# Side-chain swaps in a nanobody against a DUF3892 protein

The target is a DUF3892 domain-containing protein from Chloroflexota.

Target sequence: MGTKKLDGLVEAVRYGPDGDIVAVRMYERRGPTYSDSKIISREELVKRLKKGQTIVAGERKMYLASTFQVRFPIRLAGEKGREKLVTTQETPPPHDQLDGVPVF

Starting nanobody, numbered sequentially like the target: QVQLQESGGGLVQPGGSLRLSCAASGSISSPDYIGWYRQAPGKQREPVAISLSEDLIVYAEPVKGRFTISRDNAQNKVYLQMNSLKPEDTAVYYCWLDRRRIYLGSWGQGTQVTVSS

The predicted pose of the binder on its target:
Amino acid sequence: MGTKKLDGLVEAVRYGPDGDIVAVRMYERRGPTYSDSKIISREELVKRLKKGQTIVAGERKMYLASTFQVRFPIRLAGEKGREKLVTTQETPPPHDQLDGVPVF
Amino acid sequence: QVQLQESGGGLVQPGGSLRLSCAASGSISSPDYIGWYRQAPGKQREPVAISLSEDLIVYAEPVKGRFTISRDNAQNKVYLQMNSLKPEDTAVYYCWLDRRRIYLGSWGQGTQVTVSS
């Protein structure tokens, strides 16, 4: 019955020297609207995902009435406490890996 | 580990329809992500239709209005109804399931769809 909206859309990712994500650039839901893009740490992103937020990778297309084009859900994979940030990988990789997400 | 098996692909003329099925060996539940992706030769796998929850379904722009994702929880199946097919829809179509509560994702093996006159 209710219409659930995306909680966030990640447009780009930055990896650190160890191979894991240090930050993402994403839009956040603010009630009925979305913020401008902002930088979110890995730690905050993981916290939001564990709270059950629906966060996806994709693009915001301004010329399509600010429509989101969703490519992949962003999810956690692996054992609790050692989860990796992934898109659609079956097996958790040794480091975070958001395939298809541009690097910034 | 959940096994996914797609079926329903084949050769169809432009303007035709196909219904793809994806059978899961385990239960499908409400918070799971379920999706259909496709991959044409020489291209990266791309989203087609993604059910992010029972209430939140997103479609890729080229298929909007033509394709419909649905599920049958009683039979642990997911469907993709594909209408008004175009040659550009030619690809291997993959089913995807992510069990969010246990951090476990799985791909099916794929089914070929060819749209050709």

Every structure and binding effect described here is computed rather than measured.

## Y33F

In the starting design, our first baseline, CDR1 residue Y33 rests against target P73. Swapping it for phenylalanine gives a poorer predicted binder with no reliable placement on the target. Only a hydroxyl is lost, and the contacts do not explain why it matters.

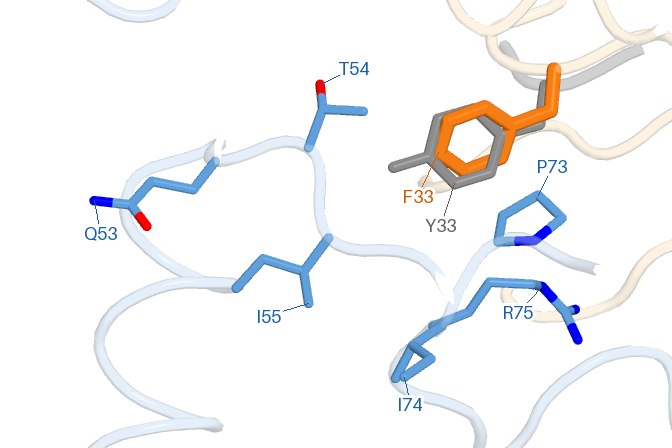
Y33F near target P73, with the old side chain gray, the new one orange and target residues blue. These views use one predicted model apiece and draw its polar contacts as dashes; the text goes by what most predictions agree on, which may be fewer bonds.

## G105E

G105, in CDR3, grazes target R75 and E90. Glutamate here is predicted to destabilize the complex, and no convincing pose emerges. A long side chain may be awkward to fit in this arrangement.

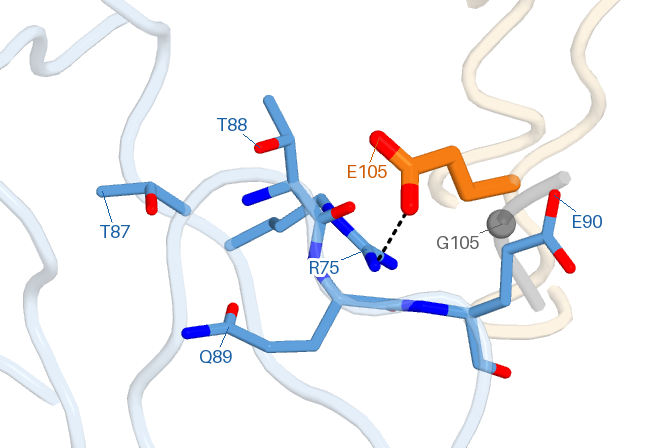
G105E with target R75 and E90.

## L56Q, Y103H and S106Y

CDR2's L56 lies against target K4, K5 and L6. In CDR3, Y103 covers target L76, A77 and E83, while S106 brushes E90. The variant is a far poorer predicted binder, with an uncertain pose. Making two packing residues more polar may weaken their hydrophobic contacts.

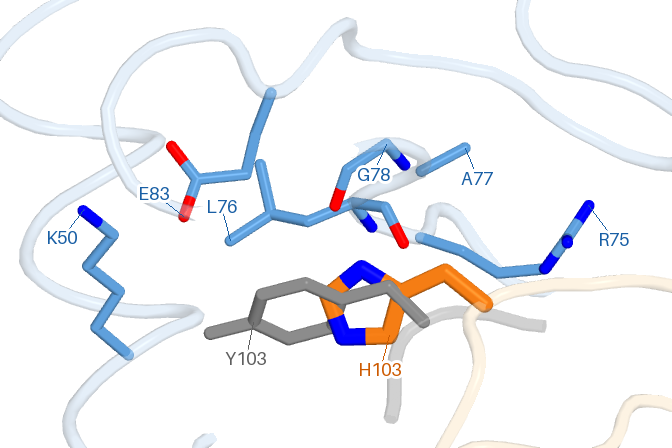
Y103H with target L76, A77 and E83.

## D55S, Y103V and G105D

CDR2's D55 skims target G2 and K4, Y103 covers target L76, A77 and E83, and G105 grazes target R75 and E90. Together these swaps are predicted to stabilize the complex, and the variant becomes the baseline.

V103 keeps the tyrosine's partners, while S55 and D105 touch the target only lightly. The pose shifts: framework Y37 moves its hydrogen bond from the backbone of target R71 to that of T88, and framework R45 gains a salt bridge to target E90. Binder Y37 and P47 stop packing on target F72 and R71, respectively. The new seating may explain the gain, but no single swap can be credited.

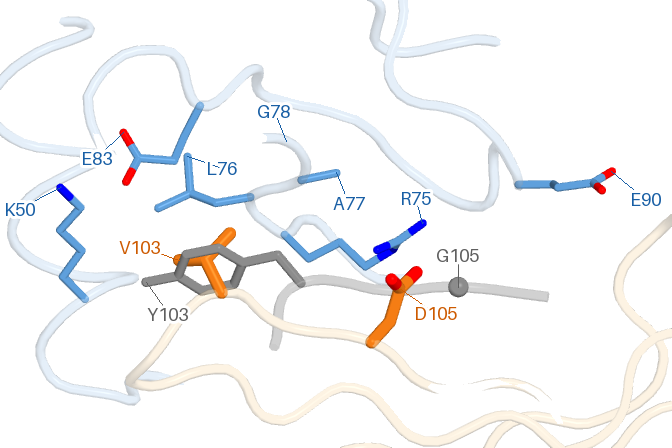
Y103V and G105D with target R75, L76, A77, E83 and E90.

## Y33K, E54L and S55L

Y33 sits on target P73. In CDR2, E54 has no lasting contact and S55 skims target T3 and K4. This combination is a much poorer predicted binder and finds no dependable pose. Losing the ring against proline is one plausible cause.

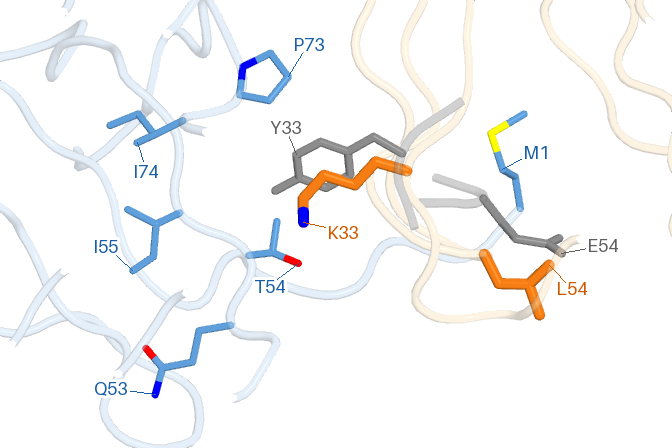
Y33K and E54L with target Q53, T54 and P73.

## D98Y

CDR3's D98 forms a salt bridge with target R75. Tyrosine makes a better predicted binder and is carried into the baseline.

Y98 packs against R75 and hydrogen-bonds to the backbone of target L76. Binder R100 gains a hydrogen bond to target T54, while V103 loses its packing on target E83. An aromatic ring can lie along an arginine while its hydroxyl reaches a backbone, which probably outweighs an exposed charge pair.

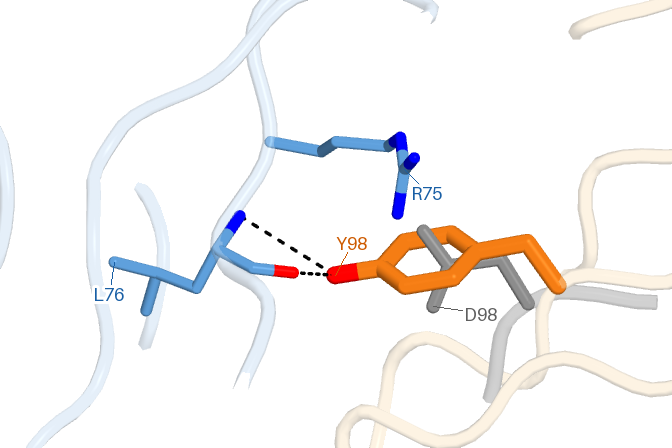
D98Y with target R75 and L76.

## S55G, L56F and V58T

In CDR2, S55 now brushes target G2 and K4, L56 grazes L6, T54 and V70, and V58 rests on R71. The three swaps are predicted to destabilize the complex. F56 packs against target K4, K5 and L6, but G55 loses contact and T58 only skims its surroundings. The added ring may not repay that looser fit.

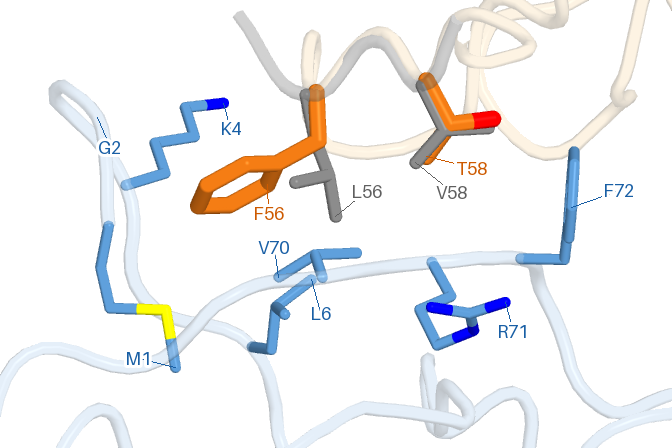
L56F and V58T with target K4, L6, V70 and R71.

## S29Y, P31R and I34V

None of these CDR1 residues touches the target consistently. The variant is a better predicted binder, and all three swaps join the baseline. The new side chains make no steady contact either, so any explanation, such as a change in loop shape, is speculative.

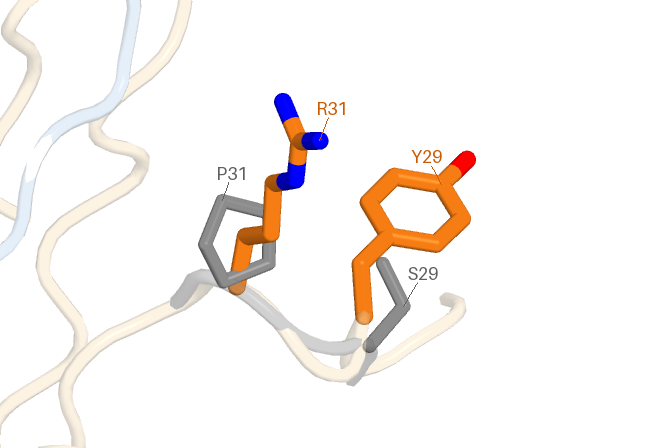
P31R and S29Y, with no target residue near enough to draw.

## S53R

CDR2's S53 leans on target K4. Arginine leaves predicted binding about the same, so serine stays. R53 instead packs on target K5 and hydrogen-bonds to T54, apparently an even trade.

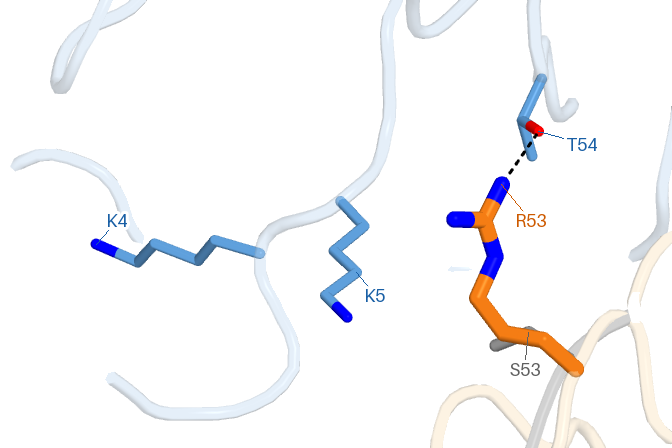
S53R with target K4, K5 and T54.

## Y33S, S53D and L56S

Y33, S53 and L56 contact target P73, K4 and L6, respectively. Replacing all three is predicted to destabilize the complex severely, leaving the pose unresolved. Two serines probably offer too little nonpolar surface to replace a ring and a leucine.

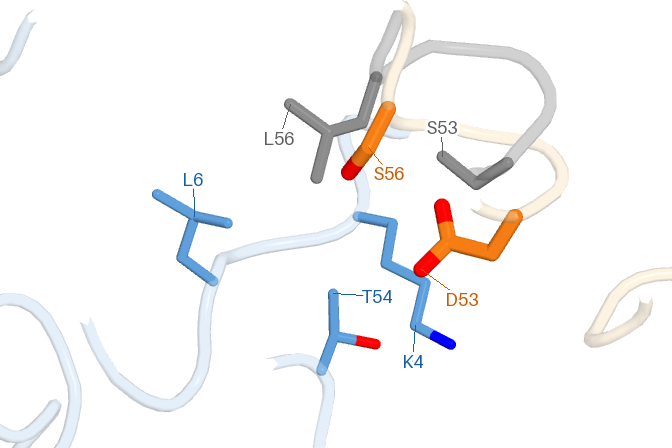
L56S and S53D overlaid on the baseline pose, with target K4, L6 and T54.

## L52I, S55E and D105L

CDR2's L52 packs on target P73, S55 skims target T3 and K4, and D105 by now forms a salt bridge with target R75. The result is a far poorer predicted binder. I52 still meets P73, but E55 loses contact, L105 merely brushes target E90, and V103 slips off target A77. The broken salt bridge is a likely contributor.

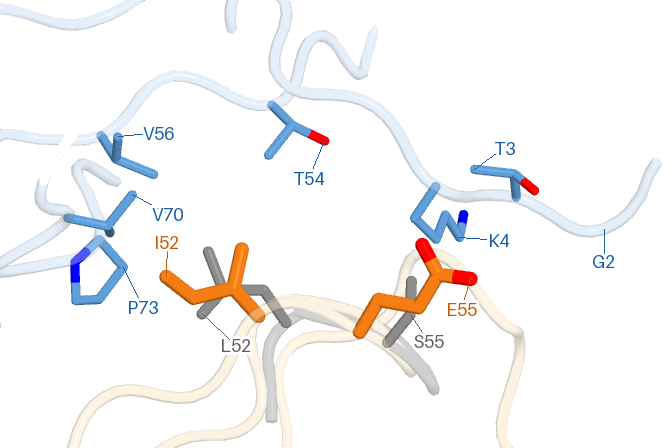
L52I and S55E with target T3, K4 and P73.

## S55D, Y98D and L104Y

S55 skims target T3 and K4, Y98 engages target R75 and L76, and CDR3's L104 has no steady partner. A large destabilization is predicted. D98 regains its salt bridge and V103 picks up target G78, while D55 and Y104 make no lasting contact. Losing Y98's packing and backbone bond probably hurts, consistent with the earlier single swap.

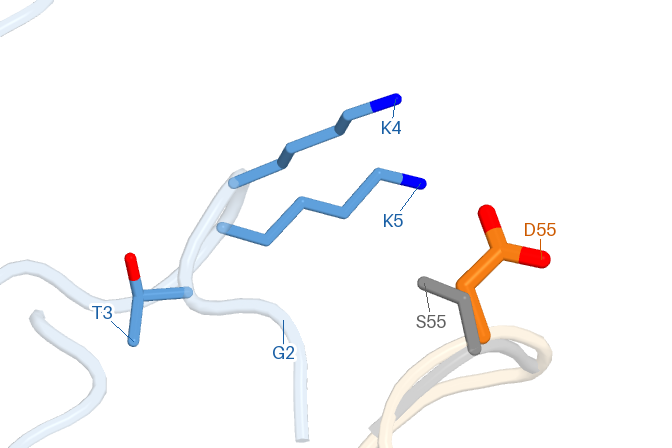
S55D with target G2, T3, K4 and K5.

## Y33G, I50F and D105L

Y33 and CDR2's I50 both press on target P73, and D105 pairs with target R75. This variant is a much poorer predicted binder, without a trustworthy pose. It reshapes the surface around the proline and removes a charge partner, and either could be costly.

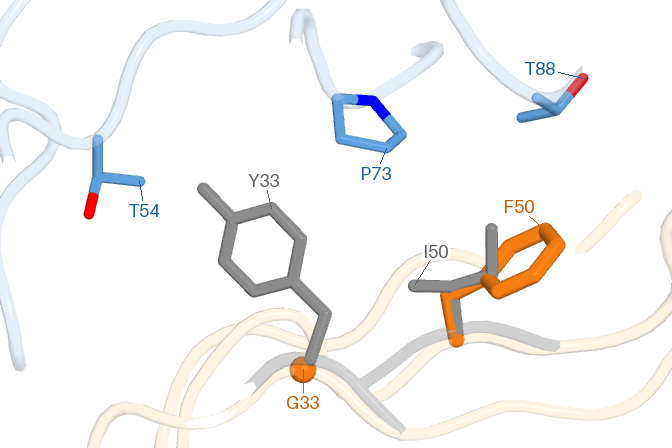
I50F and Y33G overlaid on the baseline pose, with target T54, P73 and T88.

## S53G, Y98A and R100Y

S53 leans on target K4, and Y98 engages target R75 and L76. CDR3's R100 hydrogen-bonds to the backbone of target G52 and Q53, despite lying near the positive K4. These swaps are predicted to destabilize the complex greatly. The nanobody sits differently, with A98 still on R75 but G53 and Y100 out of steady contact. The lost backbone bonds may have anchored CDR3.

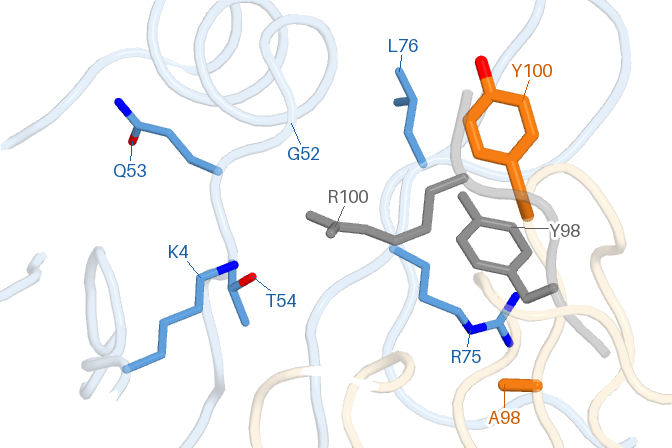
R100Y and Y98A with target G52, Q53, R75 and L76.

## I50V

I50 presses on target P73. With valine, the nanobody is neither a clearly better nor a clearly poorer predicted binder, and I50 stays. V50 contacts target F72 and P73, suggesting that either branched hydrophobic residue fits.

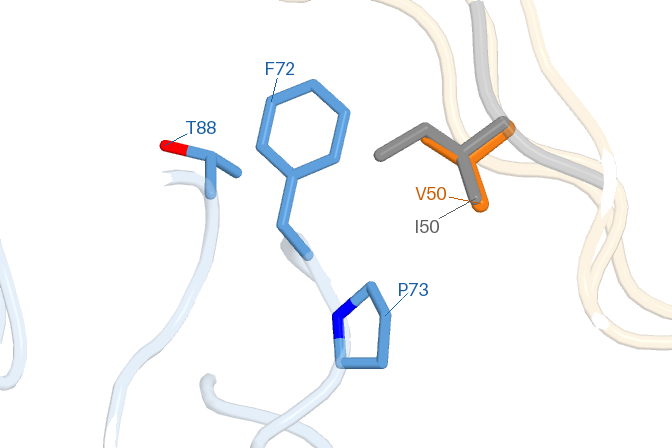
I50V with target F72, P73 and T88.

## S55T

S55 skims target T3 and K4. Threonine makes little difference to predicted stability and is not kept. It only grazes T3, so its extra methyl seems to find little to do.

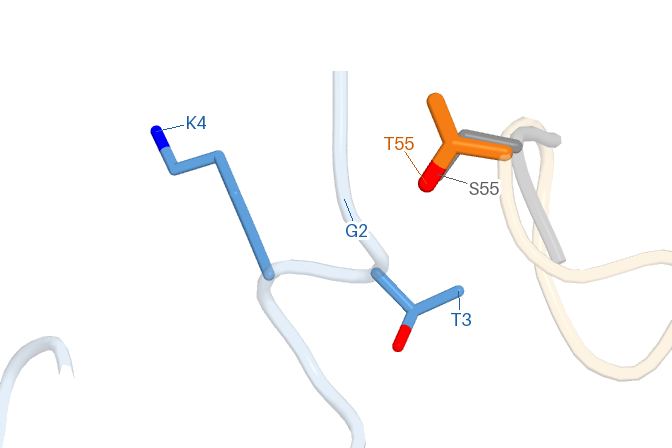
S55T with target G2, T3 and K4.

## S55D, I102T and V103G

S55 skims target T3 and K4. In CDR3, I102 has no steady partner and V103 packs on target L76 and A77. The variant is a poorer predicted binder. D55 brushes target G2, T102 stays clear, and G103 only grazes target L76, A77 and G78. Without a side chain, position 103 probably covers this nonpolar patch poorly.

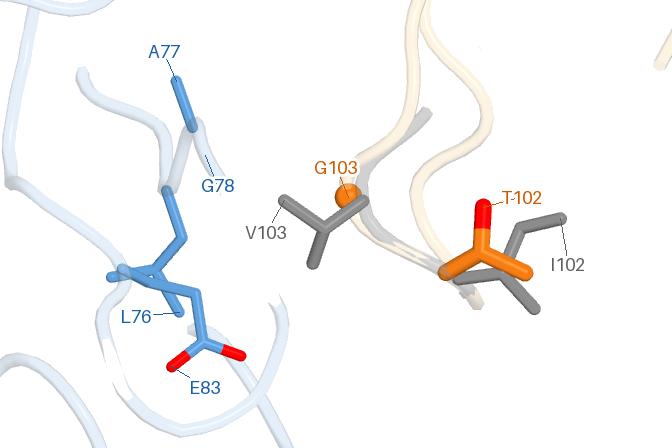
V103G and I102T with target L76, A77 and G78.

## S55D, V103N and D105E

S55 again starts near target T3 and K4, V103 on L76 and A77, and D105 paired with R75. The complex is predicted to be strongly destabilized. Yet D55 packs on and hydrogen-bonds to T3, E105 keeps the salt bridge, and N103 retains L76, losing A77. The contacts hardly explain so large a drop, though a polar amide may suit that patch badly.

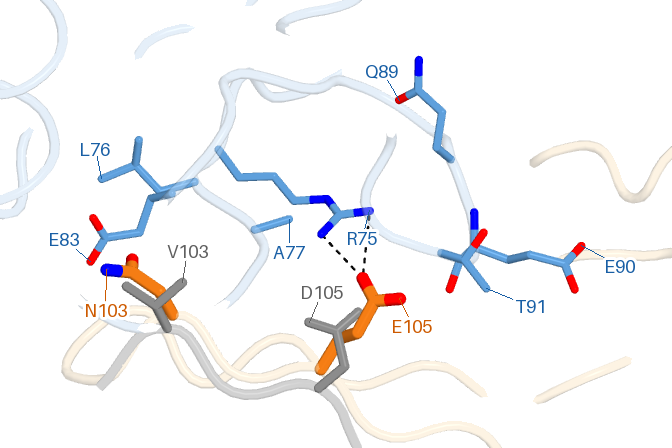
V103N and D105E with target R75, L76, A77 and E90.

## The final design

The best design carries S29Y, P31R, I34V, D55S, D98Y, Y103V and G105D. It is a far better predicted binder than the start, with a confidently modelled interface.

Final sequence: QVQLQESGGGLVQPGGSLRLSCAASGSIYSRDYVGWYRQAPGKQREPVAISLSESLIVYAEPVKGRFTISRDNAQNKVYLQMNSLKPEDTAVYYCWLYRRRIVLDSWGQGTQVTVSS

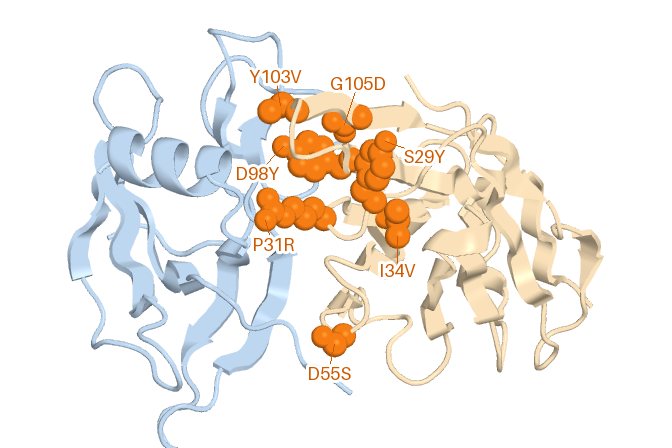
The final complex, with the target pale blue, the binder pale orange and the changed side chains as orange spheres.

## What this target wants

The predictions favor surrounding target P73 with binder Y33 and branched hydrophobic residues at 50 and 52. At target R75, they favor the rings of W96 and Y98 alongside the charge of D105, with Y98 also bonding to the L76 backbone. Target L76 and A77 appear to suit a nonpolar residue such as V103.

Around this modelled core, binder L56 and V58 meet target L6 and R71, and R100 bonds to the target backbone at G52 and Q53. Framework Y37 and P47 hold target T88, while R45 and W107 hold target E90. Position 53 accepts serine or arginine, and 55 serine or threonine.

The predictions argue against replacing Y33, even with phenylalanine, and against aspartate at 98. Variants that strip the side chain from 103 or make it polar, remove D105's charge, or put an acid at 55 also fare poorly, though those swaps always come with others, so their individual costs remain uncertain.